Designing a minibinder against a HEPN domain-containing protein

A helical histidine, whose ring can both pack and hydrogen-bond, stands out in this site on a HEPN domain-containing protein from Nitrospirota. The site also offers a hydrophobic patch and a row of glutamates.

Target sequence: MKERLMQARESMEEAKLLHKEKVGNKLVLAKLYHAMIYCLFALFRIKEIGHLTHADIIERFEKEYVMPGFFDASILKVLRHVYDLTHECDCEHMPVPADDDIRLTMQTAEEFITQTENCFKKM

Starting minibinder, 67 residues: NEEDFAGLTIEERRALKERLIRILRRLLRKDIAKVIKSGTLPDERLRMIKMLIQKIIKLENIDPEAN

Predicted structure:
């Protein structure tokens, strides 16, 4: 599962680069989304997704980590919002995310990665 | 992004365009290398590759001499 955490950190670093260079908020958000999804892949030890969808994995996260209190509900709320933005319509018609959404999502993704890493440090 | 080009000189617009394309091509090459190494193309990877290519094409179509 270290590989999935490395992928999450890599995607986070790419999001920060795209944000710093002002390439565009759509790409920044997509990289932040992937960072959070890689955290889920680490938590559920997913090597290959198979027939599981991102929606399936997000639902499992709610039931197994958020409802029992292991992760804050705010992380799930941001994750669902970003999922909706990235999957609501085809790529070209996606609205440009606001800067405040990017800032909140960057903060949330960093917290998500850190908390996921902490889960594995105590093993 | 066209907003980021406003108010720049022709030389500055050309330099910005080239820098952004270089960054995007680097990220695209990394994603393609991952596909080649793994032999798989997950939907989320394909979506990212499409977004990178679309952005590169849009940037290449910006005329640095136009206002």
């Amino acid at each position: 599962m270290k590989e999935r955490l490395m992928q999450a950190r890599e995607s986070m670093e790419e999001a920060k680069l795209l944000h710093k260079e002002k390439v565009g908020n759509k790409l920044v958000l997509a990289k932040l989304y992937h960072a959070m999804i890689y955290c889920l892949f680490a938590l559920f030890r997913i090597k290959e997704i198979g027939h599981l969808t991102h929606a399936d994995i997000i639902e499992r996260f709610e039931k197994e980590y958020v409802m029992p209190g292991f992760f804050d509900a705010s992380i799930l709320k941001v994750l669902r919002h970003v999922y909706d933005l990235t999957h609501e319509c085809d790529c070209e018609h996606m609205p440009v995310p606001a800067d405040d959404d990017i800032r909140l999502t960057m903060q949330t993704a960093e917290e998500f990665i850190t908390q996921t890493e902490n889960c594995f440090k105590k093993m | 992004n066209e907003e980021d080009f406003a108010g720049l000189t022709i030389e500055e617009r050309r330099a910005l365009k080239e820098r952004l394309i270089r960054i995007l091509r680097r990220l695209l090459r990394k994603d393609i290398a991952k596909v080649i190494k793994s032999g798989t193309l997950p939907d989320e990877r394909l979506r990212m590759i499409k977004m990178l290519i679309q952005k590169i094409i849009k940037l290449e179509n910006i005329d640095p001499e136009a206002n």

Binder helix 1 forms salt bridges with target E10, E14, E21 and K31 and rests against target L17, L18 and V23. Helix 2 lies across target L27, A30 and the histidine, H34. Binding has not been measured, so every structure and outcome here is a computed prediction. Each variant is compared with the baseline, the best design so far.

1. Q: How does E44Y, in binder helix 2, fare? A: It ranks higher and becomes the baseline. The glutamate lies against target H34 and H54. Tyrosine keeps those contacts, reaches target F41 and adds a backbone hydrogen bond to H34, while binder D4 settles against target K22. A ring probably suits these aromatic neighbors better than a carboxylate does.

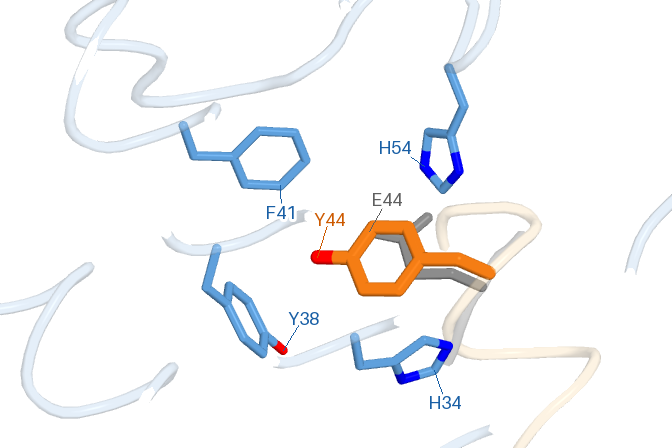
E44Y is shown with the old side chain in gray, the new one in orange, and target H34, Y38, F41 and H54 in blue. In every panel, a dashed line is a polar contact in that particular model; the text goes by what most predictions agree on, which may be fewer bonds.

2. Q: What comes of K30R/K34L/L52N? A: The calculation strongly disfavors it. In the baseline, K30 of helix 1 pairs with target E10 and E14, binder K34 with E10, and L52 of helix 2 touches target L27. The variant has no reliable pose. Removing a charge and making a hydrophobic contact polar may both hurt, but the effects cannot be separated.

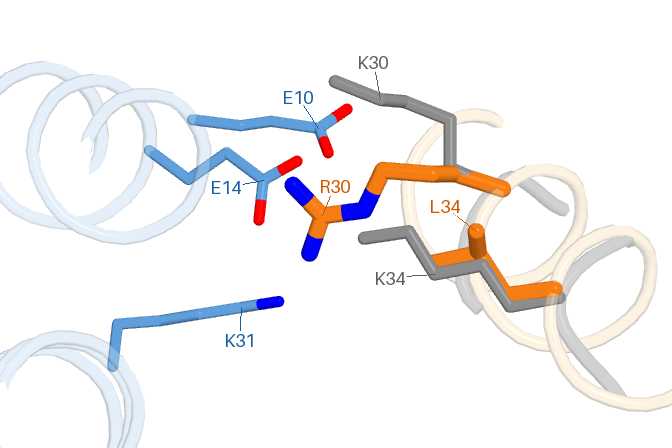
K30R and K34L are overlaid on the baseline pose near target E10, E14 and K31.

3. Q: Where does R19Y/L20D/R47M rank? A: Far lower. The baseline's R19 forms a salt bridge with target E21, its L20 grazes target E21 and V23, and its R47 hydrogen-bonds to target H87. The variant cannot be placed with confidence. Plausibly, losing both arginines and adding an acid near E21 spoils the polar match.

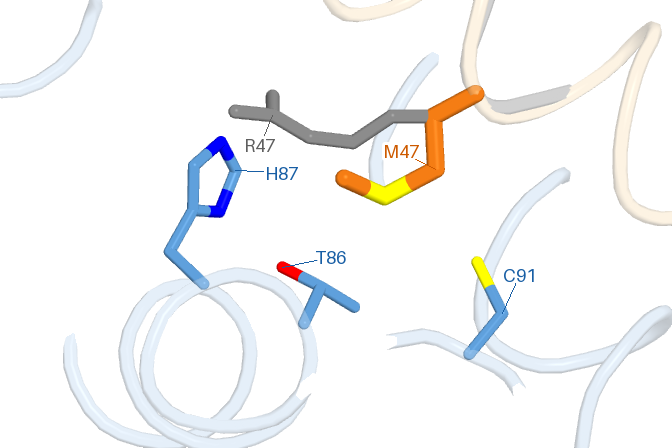
R47M is overlaid on the baseline pose near target T86, H87 and C91.

4. Q: What does L24Y, in helix 1, do? A: It is strongly disfavored. The leucine sits against target V23, and with tyrosine no dependable pose emerges. The larger, polar-tipped ring may not fit this hydrophobic spot.

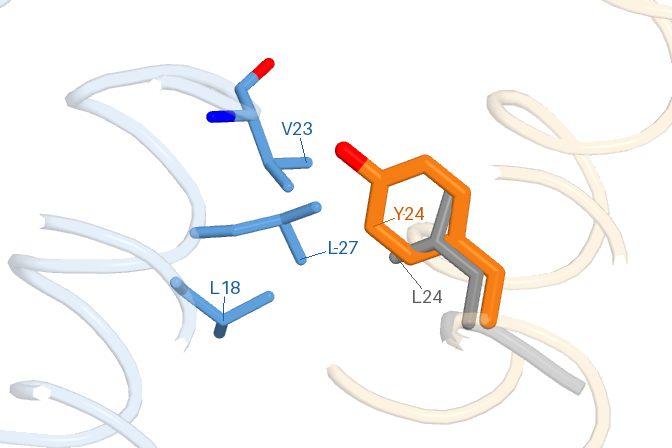
L24Y is overlaid on the baseline pose beside target L18, V23 and L27.

5. Q: How does L16R, in helix 1, compare? A: The calculation favors it, and it joins Y44 in the baseline. Leucine has no lasting target contact here, whereas arginine hydrogen-bonds to the backbone of target E21 and K22. The target helix ends there, likely leaving carbonyls open to a long, positively charged donor.

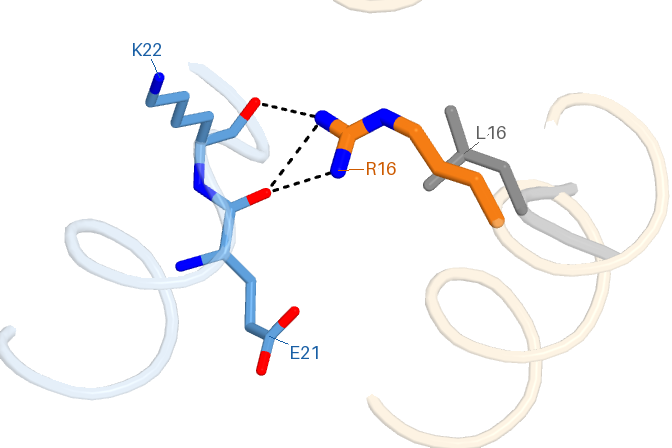
L16R appears beside target E21 and K22.

6. Q: What follows from R16Q? A: The variant ranks lower. Glutamine keeps the hydrogen bond to the backbone of target E21 but loses that to K22, although binder L20 now leans on E21. A shorter, neutral amide seems only a partial substitute for arginine.

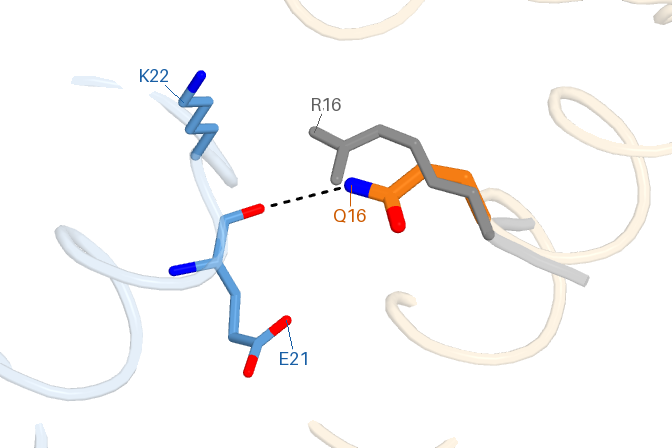
R16Q is drawn with target E21 and K22.

7. Q: And R16F? A: It ranks far lower. Arginine's hydrogen bonds to the target backbone give way to a faint touch on target E21. Phenylalanine's side chain has no donor, which probably accounts for part of the drop.

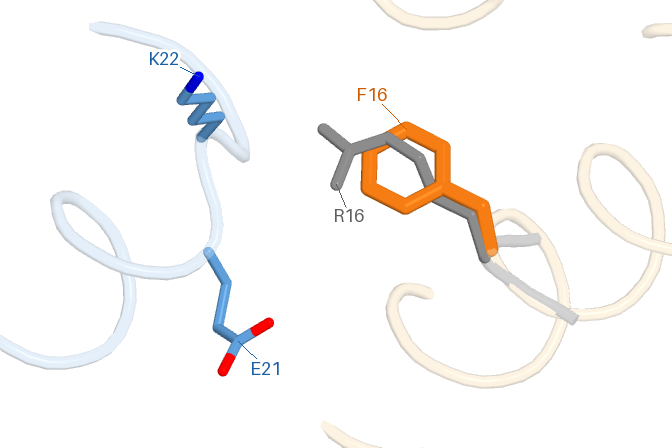
R16F is shown near target E21 and K22.

8. Q: How does L27I/K34T/L52I fare? A: It ranks about level, so the baseline stays. Binder I27 meets target E14 and L18 as the leucine does, but binder I52 only brushes target L27. Binder T34 gives up the salt bridge to target E10 and just reaches target Q7. Target E14 also loses its pairing with binder K30 and has binder D31, a like charge, nearby. The contacts do not explain why the ranking holds.

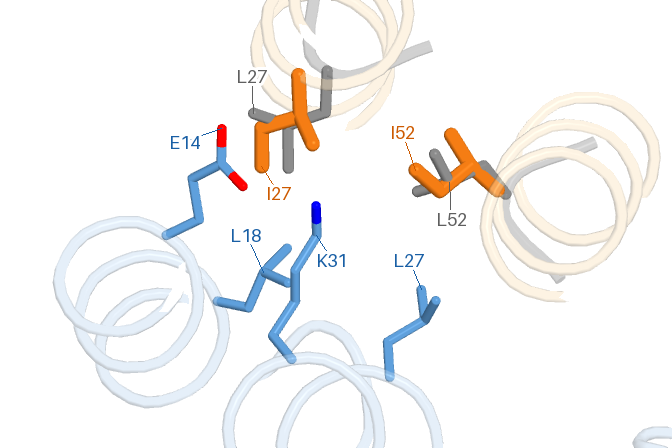
L27I and L52I appear with target E14, L18, L27 and K31.

9. Q: What is the effect of M51V, in helix 2? A: It is disfavored by the calculation. Methionine spans target K26, L27, A30 and C91, while valine scarcely reaches L27. The short, branched side chain presumably leaves this space underfilled.

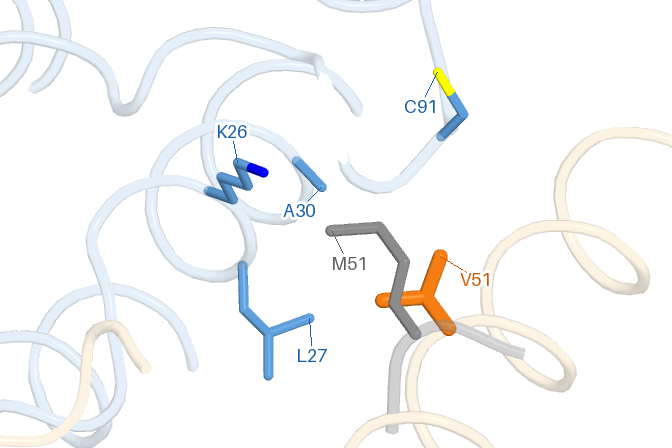
M51V is shown among target K26, L27, A30 and C91.

10. Q: Where does R19H/D31Q/M48D rank? A: Much lower than the baseline. Binder H19 replaces a salt bridge and packing at target E21 with a hydrogen bond, and binder Q31 loses the salt bridge to target K31. Binder D48 pairs with that lysine instead and still meets target H34, but lacks methionine's packing against target A30 and K31. A charge in this hydrophobic contact may be costly, though no change is tested alone.

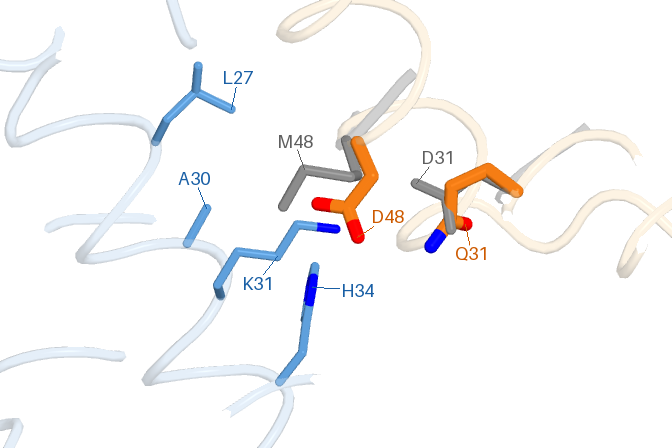
M48D and D31Q are drawn with target L27, A30, K31 and H34.

11. Q: What does K50I, in helix 2, do? A: The ranking is essentially unchanged, and the change is not kept. Neither lysine nor isoleucine makes steady contact with the target, which likely explains the tolerance.

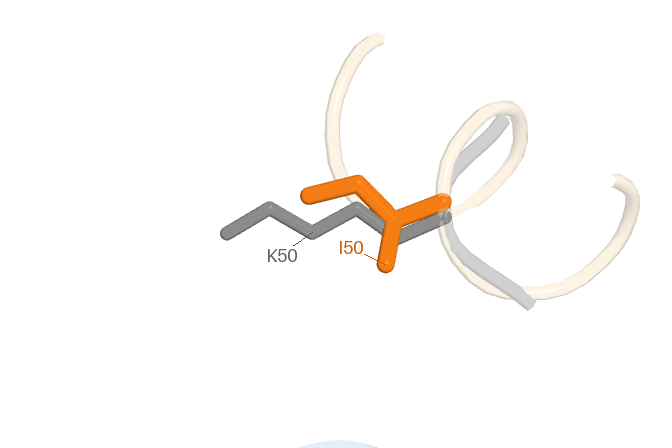
K50I is shown with no target residue close enough to draw.

12. Q: How does R16V compare? A: The calculation disfavors it. The hydrogen bonds to the backbone of target E21 and K22 vanish, and no stable contact replaces them. Valine appears to lack both the reach and the donor groups useful here.

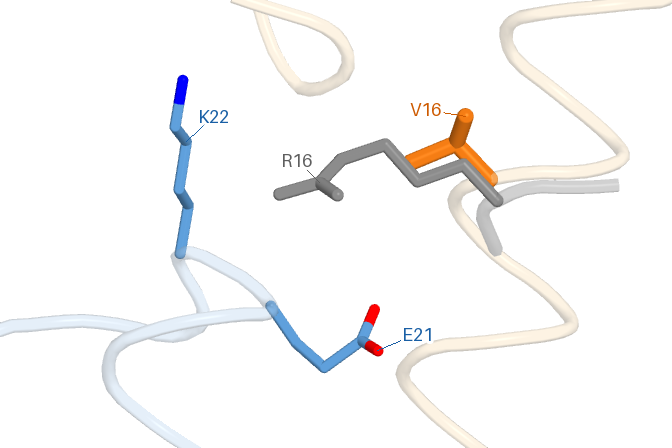
R16V appears with target E21 and K22.

13. Q: What comes of R16Y/M51I/Q54M? A: This variant ranks far lower. It has no trustworthy pose. In the baseline, R16 bonds to the target backbone, M51 fills the space between target K26, L27, A30 and C91, and binder Q54 skims target C91 and E92. Earlier single changes make binder positions 16 and 51 the likely causes, without showing their shares.

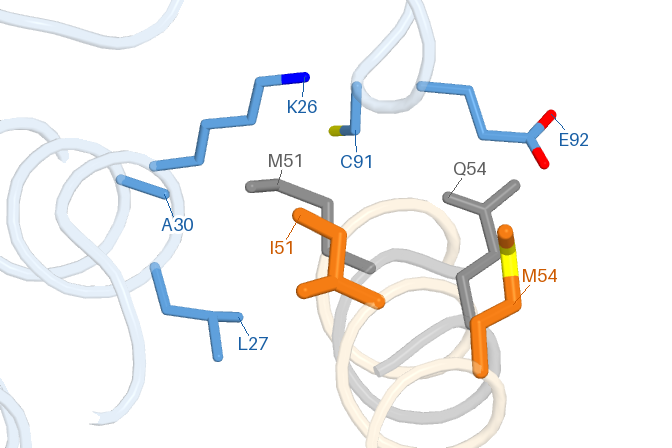
M51I and Q54M are shown with target K26, L27, A30, C91 and E92.

14. Q: How does K30E/R45Q/K55M fare? A: It is disfavored. Binder E30 loses the salt bridges to target E10 and E14, and both it and binder D31 now put negative charge near E14. In helix 2, Q45 drops the hydrogen bond to target Y38, while M55 still lies against target V23 and L27 but no longer bonds to the V23 backbone. Repulsion and lost hydrogen bonds could each contribute.

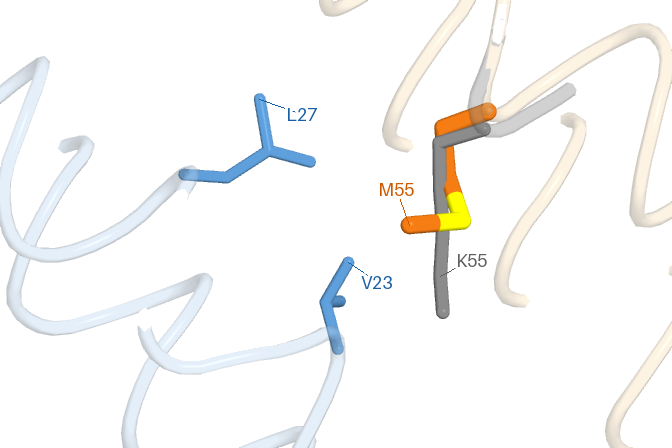
K55M is drawn beside target V23 and L27.

15. Q: What follows from D31Y, in helix 1? A: The design ranks lower. Tyrosine trades the salt bridge with target K31 for hydrogen bonds to target K31 and H34, and packs against H34. Elsewhere, binder I23, K34 and R45 lose their respective contacts with target L17, E10 and Y38. Fitting the ring may shift the binder enough to outweigh the local gain.

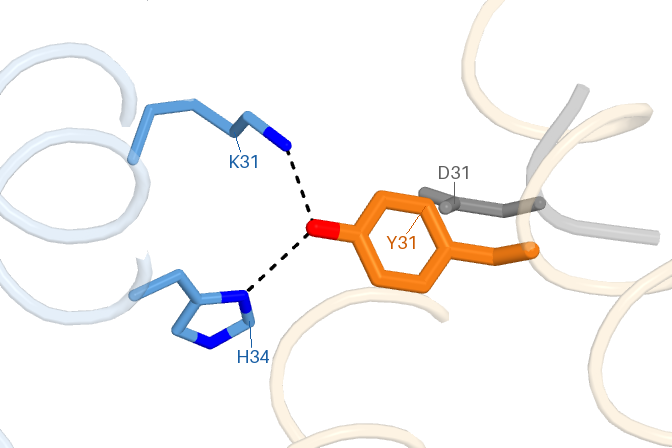
D31Y appears beside target K31 and H34.

16. Q: Where does I21L/M48F/Q54L rank? A: Higher, so all three changes enter the baseline. Binder F48 keeps methionine's contacts with target A30, K31 and H34 and extends to target L27. Binder position 21 stays off the interface, and position 54 remains marginal, near target E92. Binder Y44 gains a hydrogen bond to target Y38, while binder D31 loses its salt bridge to target K31. Fuller packing by the phenyl ring is a plausible cause, but no variant isolates it.

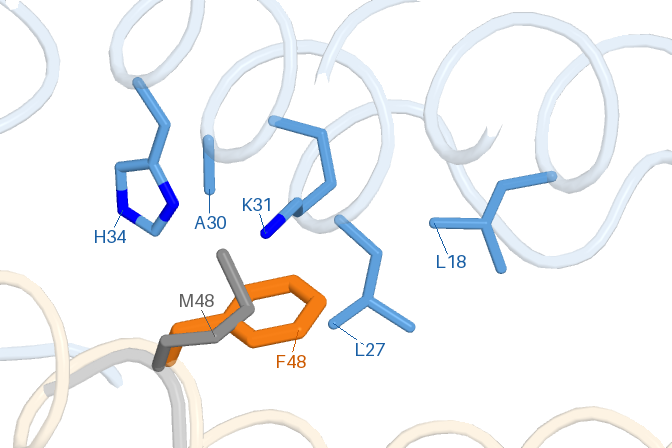
M48F is shown among target L18, L27, A30, K31 and H34.

The best design overall carries L16R/I21L/E44Y/M48F/Q54L. It ranks far higher than the start, and its interface is predicted with confidence.

Final sequence: NEEDFAGLTIEERRARKERLLRILRRLLRKDIAKVIKSGTLPDYRLRFIKMLILKIIKLENIDPEAN

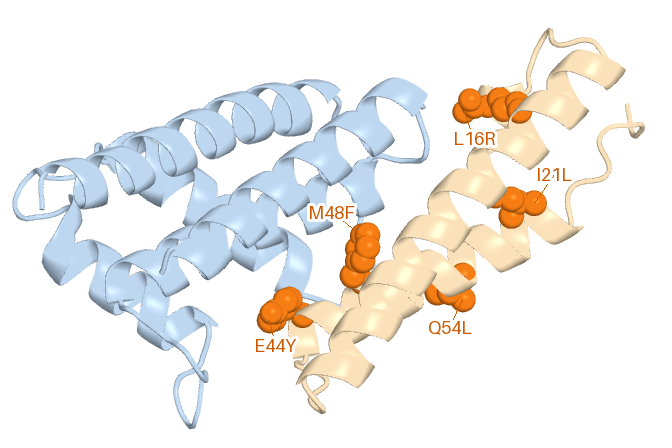
The whole final complex shows the target in pale blue, the binder in pale orange, and side chains that differ from the start as orange spheres.

Along binder helix 1, the predictions favor positive charges flanking a hydrophobic core. Arginine at 16, reaching the backbone of target E21 and K22, outranks every alternative tried. Binder R19, K30 and K34 pair with the target's glutamates, though none is tested alone and one variant loses K34 without falling. Between them, binder I23, L24 and L27 cover target L17, V23 and L18.

Along helix 2, the predictions favor tyrosine at 44, against target H34, Y38 and H54, and a long hydrophobic side chain such as methionine at 51. Phenylalanine at 48 is supported only as part of a combination. The best design also keeps R45, R47 and K55 as hydrogen-bond donors.

The calculations argue against tyrosine at binder position 24 or 31, valine at 51, and giving up arginine at 16. More tentatively, since the evidence comes from combined changes, they disfavor acidic side chains facing the target's glutamates or at binder position 48.